Q: The target is a betaproteobacterial protein annotated as "Exported protein", possibly one domain of it: MRRRFRTAAAVWAAGLSAAAAEPLPQLDLPRTTLTLNGQAAEVQMAADETSQQIGLMYRRRMPANEGMLFVFDQTAVQCLWMRHTPLPLTAAFIREDGRIASLHDMVPYSTRIHCSPEPVRYALEMNRGWFAGHGIGVGHLVRGLPVFR

The starting minibinder is: MEFDLTIEEFKKEITKDMTKDEKKLVDLILDGESKEKIEKQLEKIKDNFDIKEYKKKNKYFSFLFRNL

Backbone model:
Amino acid sequence: MRRRFRTAAAVWAAGLSAAAAEPLPQLDLPRTTLTLNGQAAEVQMAADETSQQIGLMYRRRMPANEGMLFVFDQTAVQCLWMRHTPLPLTAAFIREDGRIASLHDMVPYSTRIHCSPEPVRYALEMNRGWFAGHGIGVGHLVRGLPVFR
Amino acid sequence: MEFDLTIEEFKKEITKDMTKDEKKLVDLILDGESKEKIEKQLEKIKDNFDIKEYKKKNKYFSFLFRNL
């Protein structure tokens, strides 16, 4: 059994001298560029359980074309929520073939659980309205996704 | 299958075949209780709780484990 509590000890990271005990926003994950409907998105990649648990928690600002790509270790039904997440987001669940299976507008701080309607390999969180504003919907191909063996 | 669930609906779906002690663990995790409380509950049930077995039984366990 993996204890995520030991990895959460890193919330004592330097730079917050008056720090609360809560985790810091994740700002240093590897980045890549995705392309959706000809539009570039600059994303941090959350590819392990610890980075996926934190996601965009505590993040108060995010540039309009930036987001977070969740890269799951297997294709399965996946769920997300907005616990401790102040930004209004839309999540796209993305099949292994790179096509969007569903889109979910998510309310800041909500513990409502949003799940993919079918097995997916990725999720992409962008600022609310980003997908619709670029004409991106269910069935659209996401290019630039990392592929695993 | 439900795409958007309240936390209570999700708890009901994933705990339907669990013992009372296992349901307590799920409650602590999803209600955001302290790591100390979660660890104490895990210790209480660790000899009888098989994470691999529950992962096989319910496809939503990846979400639960991310919050463990």
């Amino acid at each position: 059994m993996r204890r995520r509590f030991r990895t959460a000890a890193a919330v004592w990271a330097a730079g917050l001298s008056a720090a609360a005990a809560e985790p810091l926003p994740q700002l240093d994950l590897p980045r890549t560029t995705l392309t959706l409907n000809g539009q570039a998105a600059e994303v941090q990649m959350a590819a392990d359980e610890t980075s996926q648990q934190i996601g965009l928690m505590y993040r108060r600002r995010m540039p309009a074309n930036e987001g977070m790509l969740f890269v799951f270790d297997q294709t399965a039904v996946q769920c997300l929520w907005m616990r401790h997440t102040p930004l209004p987001l839309t999540a796209a669940f993305i099949r292994e073939d790179g096509r969007i299976a569903s889109l979910h507008d998510m309310v800041p701080y909500s513990t409502r659980i949003h799940c993919s309607p079918e097995p997916v390999r990725y999720a992409l969180e962008m600022n609310r309205g980003w997908f619709a504003g670029h004409g991106i919907g269910v069935g659209h191909l996401v290019r630039g996704l990392p592929v695993f063996r | 299958m439900e795409f958007d669930l309240t936390i209570e609906e999700f708890k009901k779906e994933i705990t339907k075949d669990m013992t009372k002690d296992e349901k307590k663990l799920v409650d602590l995790i999803l209600d955001g209780e302290s790591k100390e409380k979660i660890e104490k509950q895990l210790e209480k049930i660790k000899d009888n709780f098989d994470i691999k077995e529950y992962k096989k039984k319910n496809k939503y366990f990846s979400f639960l484990f991310r919050n463990l």

A: All structures and effects on binding here are a model's informed guesses, not measurements.

Q: What does L5E + T6W + F63Y do to the starting binder?

A: Predicted affinity falls sharply. Originally, loop residue L5 makes a backbone hydrogen bond with target I113, T6 grazes target R112, and helical F63 rests against target C79, L80, W81 and I113. The variant has no reliable pose, but a new charge and hydroxyl may suit this greasy patch poorly.

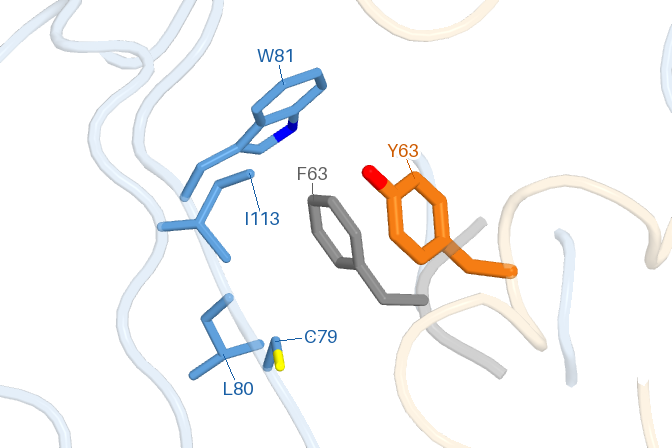
F63Y overlaid on the earlier pose near target C79, L80, W81 and I113, with the old side chain gray, the new orange and target residues blue. The close-ups each come from a single predicted structure, whose polar contacts are dashed; the text counts only contacts that most of the models share.

Q: How about D4N + I29V + Y60R?

A: It is predicted to be very harmful, again with no dependable pose. In the starting binder, loop residue D4 hydrogen-bonds to target H104 and H114, I29 skims target R83, and loop residue Y60 covers target V77, C79 and C115. Replacing that ring with a charge is one plausible cost.

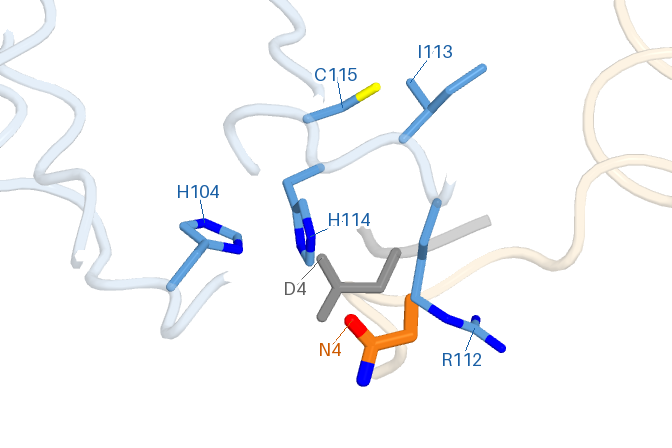
D4N overlaid on the earlier pose near target H104, H114 and C115.

Q: And I7Q + L30A?

A: The pair is expected to reduce affinity greatly. Both sites are helical: I7 lightly touches target W81 and I113, while L30 leans on W81. The new pose is uncertain, but both mutations remove hydrophobic surface that probably shelters the tryptophan.

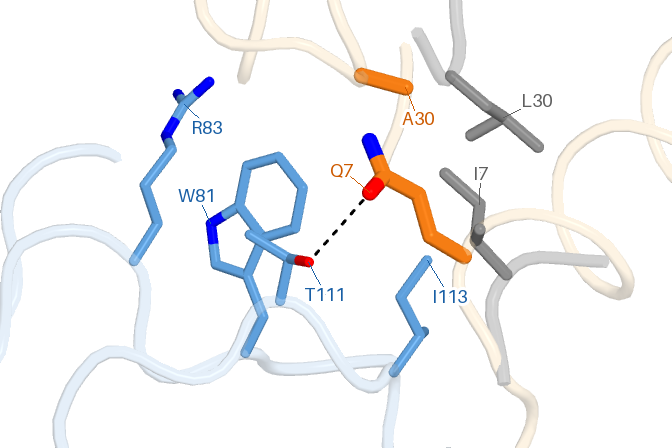
I7Q + L30A with target W81, R83, T111 and I113.

Q: What comes of F3T + K35R?

A: Predicted affinity rises, making this the current lead. Like the phenylalanine, T3 hydrogen-bonds through its backbone to target C115 and touches target P117. Threonine favors extended backbones, which may suit this loop. Helical position 35 has no steady contact either way, the pose shifts, and binder D4 loses its bond to target H104, so contacts don't explain the gain.

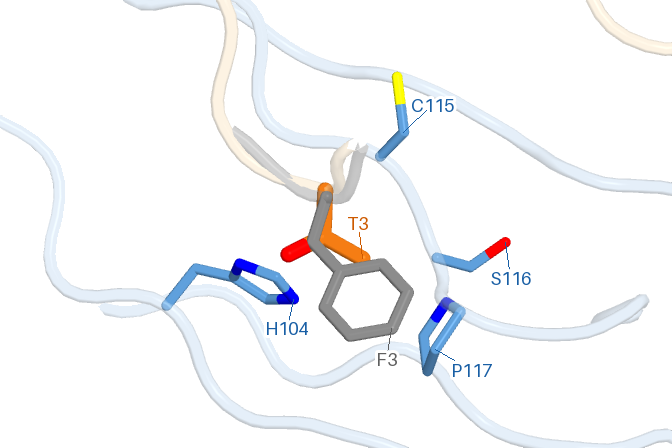
F3T with target C115, S116 and P117.

Q: What about G32I + F63V on that lead?

A: Predicted affinity drops steeply. Loop residue I32 presses on target R83, which glycine only brushed. In a shifted pose, however, V63 keeps just target C79 of the ring's four partners, suggesting valine is too small.

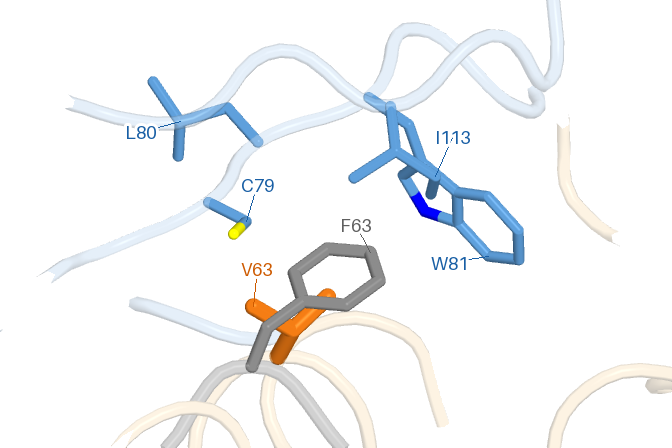
F63V with target C79, L80, W81 and I113.

Q: And E2D + F63M?

A: This trial is predicted to be strongly harmful. Near the binder's N-terminus, D2 gains only a glancing touch on target C115. M63 retains only target C79, the pose moves, and binder S62 loses its hydrogen bond to target Q78. A flexible chain seems a poor substitute for a flat ring.

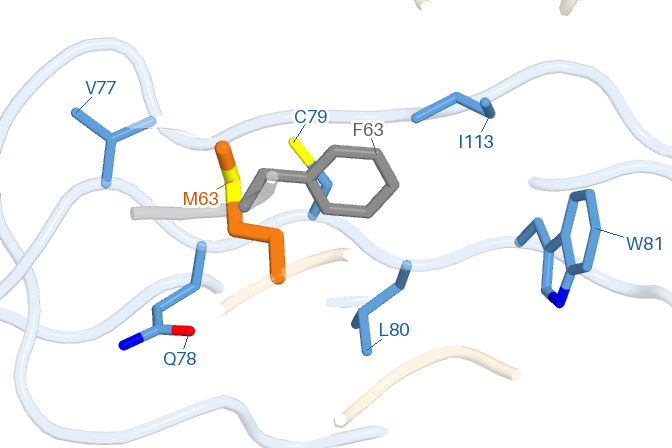
F63M with target C79, L80, W81 and I113.

Q: What happens with S62A + R66I, in the C-terminal helix?

A: These are expected to reduce affinity. Alanine lacks the hydroxyl that bonds to target Q78. I66 still lies against target Q52 and Q53 but loses arginine's hydrogen bond to the target C79 backbone. Either loss could matter.

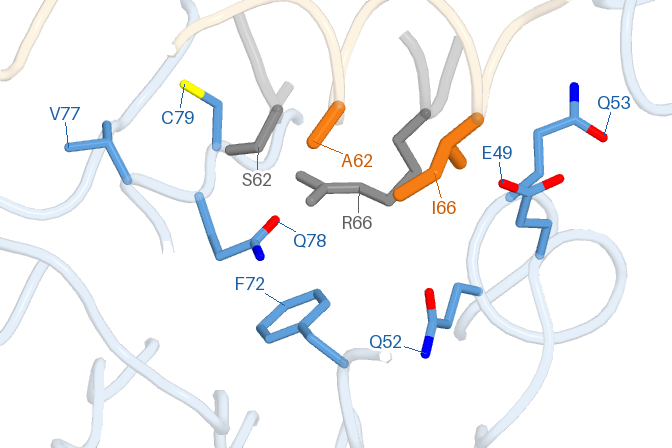
S62A + R66I with target Q52, Q53, Q78 and C79.

Q: How does I7T + R66S fare?

A: Predicted affinity falls a long way. T7 trades packing on target W81 for hydrogen bonds to target T111. Little S66 scarcely reaches target E49 and Q53, and binder S62 loses its bond to target Q78. The new polar contacts apparently cannot replace those lost.

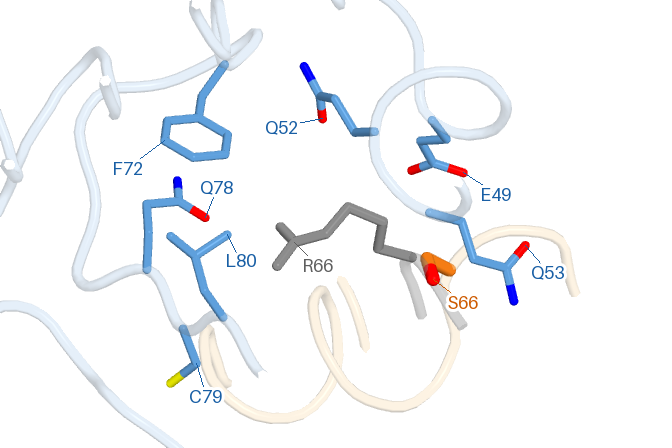
R66S with target E49, Q52, Q53 and C79.

Q: And D31Q + F63I?

A: The combination is predicted to be harmful. Helical position 31 brushes target R83 before and after, though its negative charge is gone. With the pose shifted, I63 touches target Q78 and C79 but misses L80, W81 and I113, so hydrophobicity alone seems insufficient.

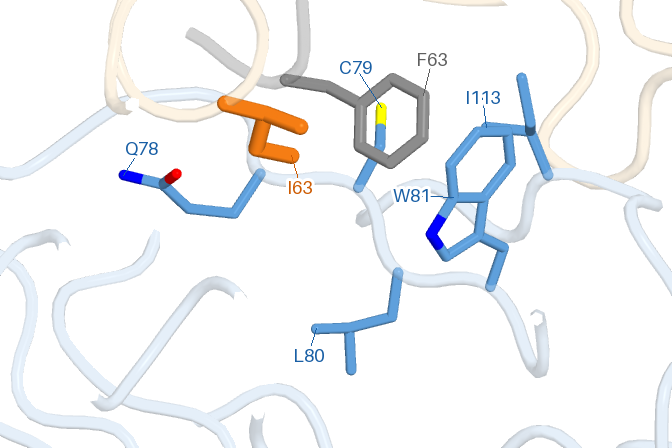
F63I with target Q78, C79, L80, W81 and I113.

Q: What about T3F + D31S?

A: Predicted affinity falls. F3 keeps threonine's contacts with target C115 and P117, and S31 still only skims target R83. Contacts leave the cause open: threonine may be preferable, or aspartate's charge may help near the arginine.

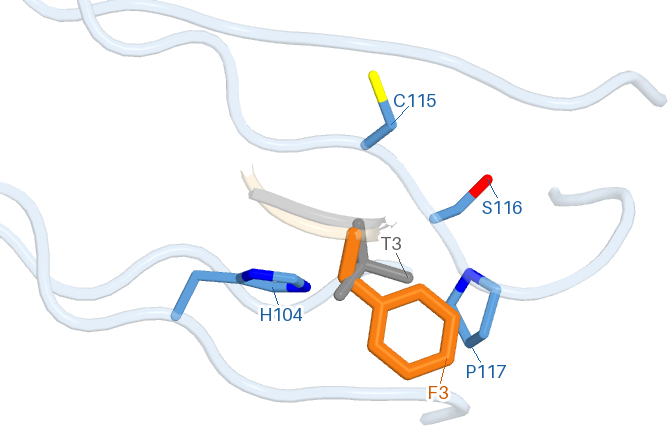
T3F with target C115, S116 and P117.

Q: What does I29V + S62F + F63W give?

A: It is expected to reduce affinity substantially. Helical V29 loses a faint contact with target R83, and F62 swaps the bond to target Q78 for packing on target Q74. W63 hydrogen-bonds to the target C79 backbone and touches I113, but loses L80 and W81. The pose shifts, perhaps to accommodate the bulk.

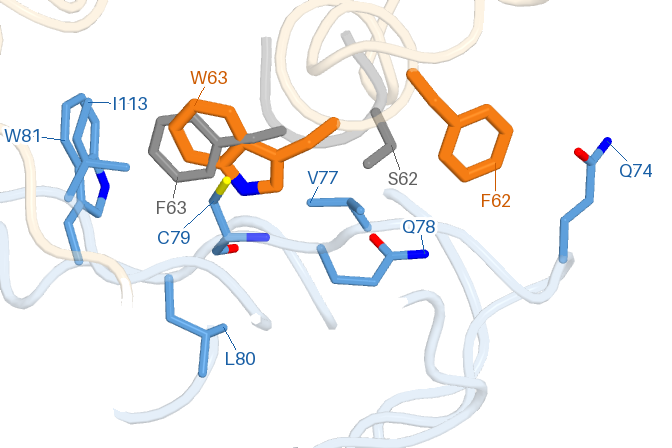
S62F + F63W with target Q74, Q78, C79, W81 and I113.

Q: And K55E + F63L?

A: Predicted affinity plunges. Helical K55 lightly touches target E49, whereas glutamate, which that residue could repel, makes no steady contact. L63 holds only target C79 in a shifted pose, echoing the other nonaromatic replacements.

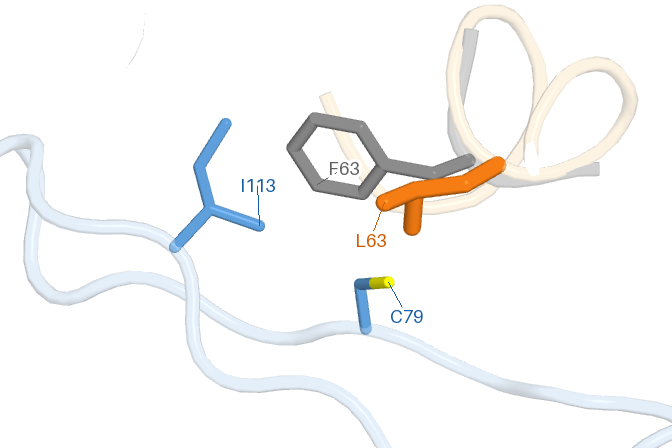
F63L, with the old binder overlaid on the new pose, near target C79 and I113.

Q: How about L5F + I51V + N67L?

A: This set is predicted to be helpful and becomes the current lead. F5 keeps the backbone bond to target I113 and adds packing on target C115. At the helix end, L67 stays on target W81, a natural partner for leucine, and gains a backbone bond to target Q53. Position 51 stays off the interface. Better hydrophobic coverage is plausible, though no mutation is isolated.

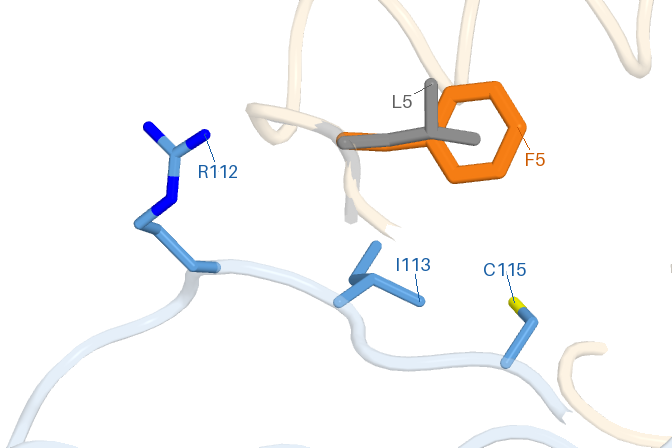
L5F with target R112, I113 and C115.

Q: What does F5Y + Y60E do to that lead?

A: Predicted affinity falls heavily. Y5 preserves phenylalanine's contacts, but E60 loses target C115 and hardly touches target V77, and the pose shifts. A carboxylate on this nonpolar surface is the likelier culprit.

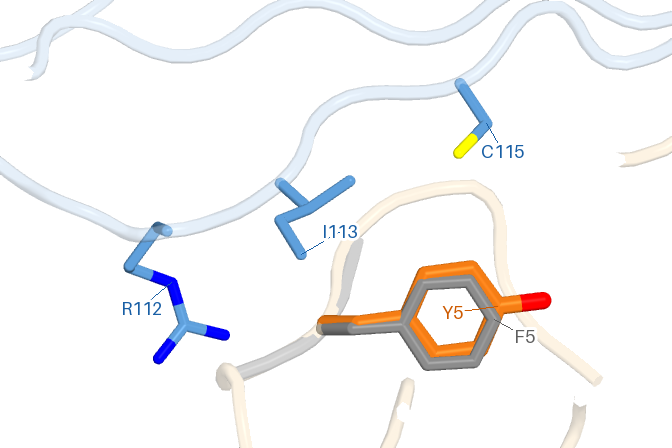
F5Y with target R112, I113 and C115.

Q: And F5I + D31L?

A: Together they are expected to reduce affinity severely. I5 keeps the backbone bond to target I113 but no longer packs on target C115. L31 only grazes target R83, as aspartate did. Losing either the ring or the charge could contribute.

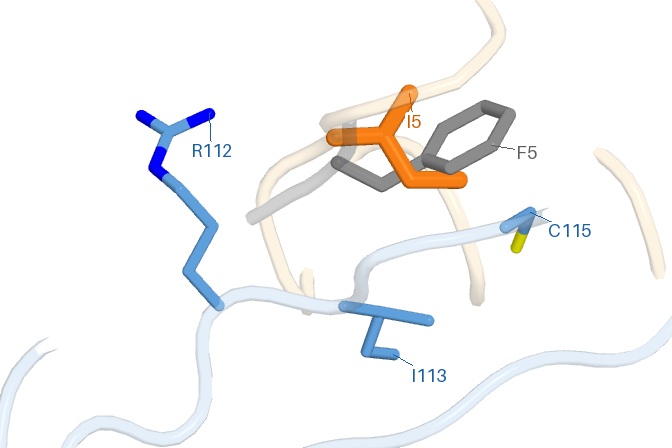
F5I with target R112, I113 and C115.

Q: What about D4A + G32E?

A: The pair is predicted to be harmful. In the current lead, D4 forms a salt bridge with target R112, while alanine merely touches it. E32 gains a salt bridge to target R83 and a hydrogen bond to target H84. These may not repay the lost bridge, or the loop may need glycine's flexibility.

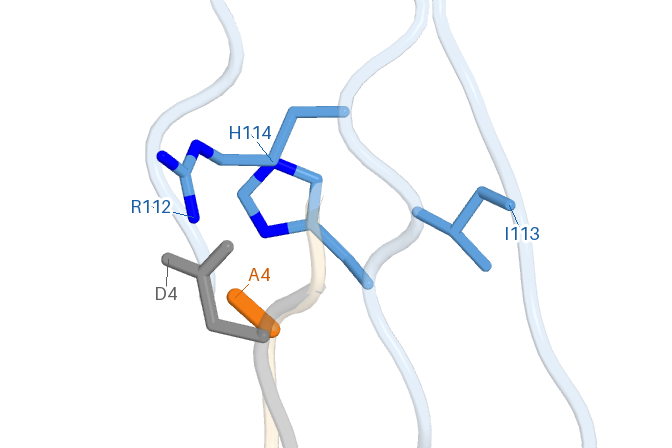
D4A with target R112, I113 and H114.

Q: And F61W + R66I?

A: Predicted affinity rises, and both carry forward. Helical F61 has no steady contact, but the larger W61 reaches target Q74 and A76. I66 gives up hydrogen bonds to target Q78 and C79, keeps Q52, and adds packing on F72 and Q53, plus a backbone bond to Q53. Since R66I fares worse alongside S62A, its value may depend on its neighbors, or W61 may supply the gain.

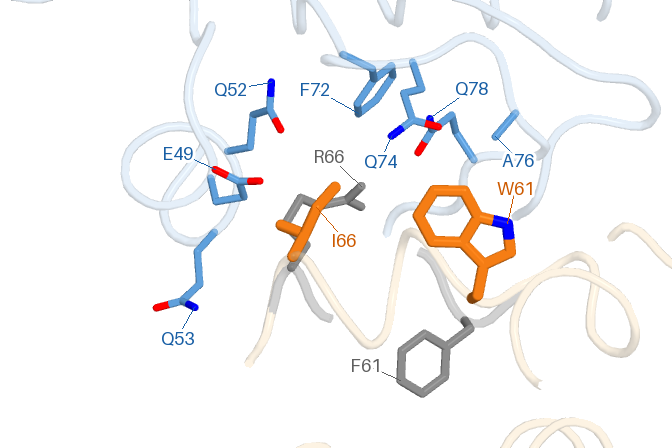
F61W + R66I with target Q52, Q53, F72, Q74 and A76.

Q: Which design comes out best?

A: That one, with a confidently modelled interface and far higher predicted affinity than the start. It carries F3T + L5F + K35R + I51V + F61W + N67L + R66I: METDFTIEEFKKEITKDMTKDEKKLVDLILDGESREKIEKQLEKIKDNFDVKEYKKKNKYWSFLFILL

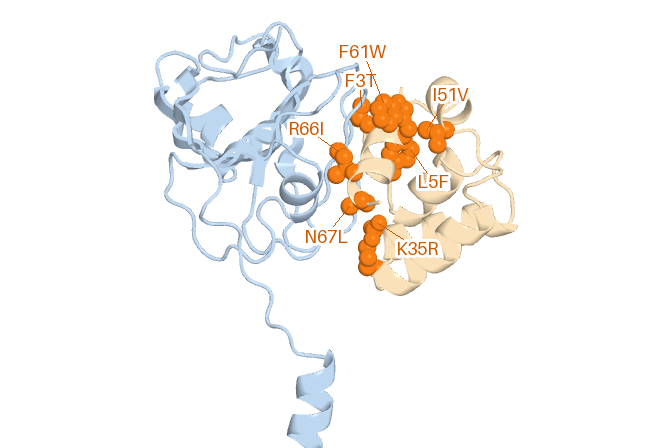
The final complex, with the target pale blue, the binder pale orange and side chains differing from the start as orange spheres.

Q: So what does this target want from a binder?

A: The predictions favor hydrophobic coverage of target C79, L80, W81 and I113, centered on binder F63. Binder I7, L30 and L67 flank target W81, and binder Y60 covers target V77 and C115. Binder T3 and F5 pair their backbones with target C115 and I113, with the ring at 5 adding packing. Binder W61 and I66 extend the nonpolar contact, while acidic D4 and small, polar S62 engage target R112 and Q78.

The predictions discourage replacing F63, putting charge at binder positions 5 or 60, making 7 polar, shrinking 30, or giving up D4, D31, G32 or S62. Because every trial combines mutations, each single-position preference remains an inference.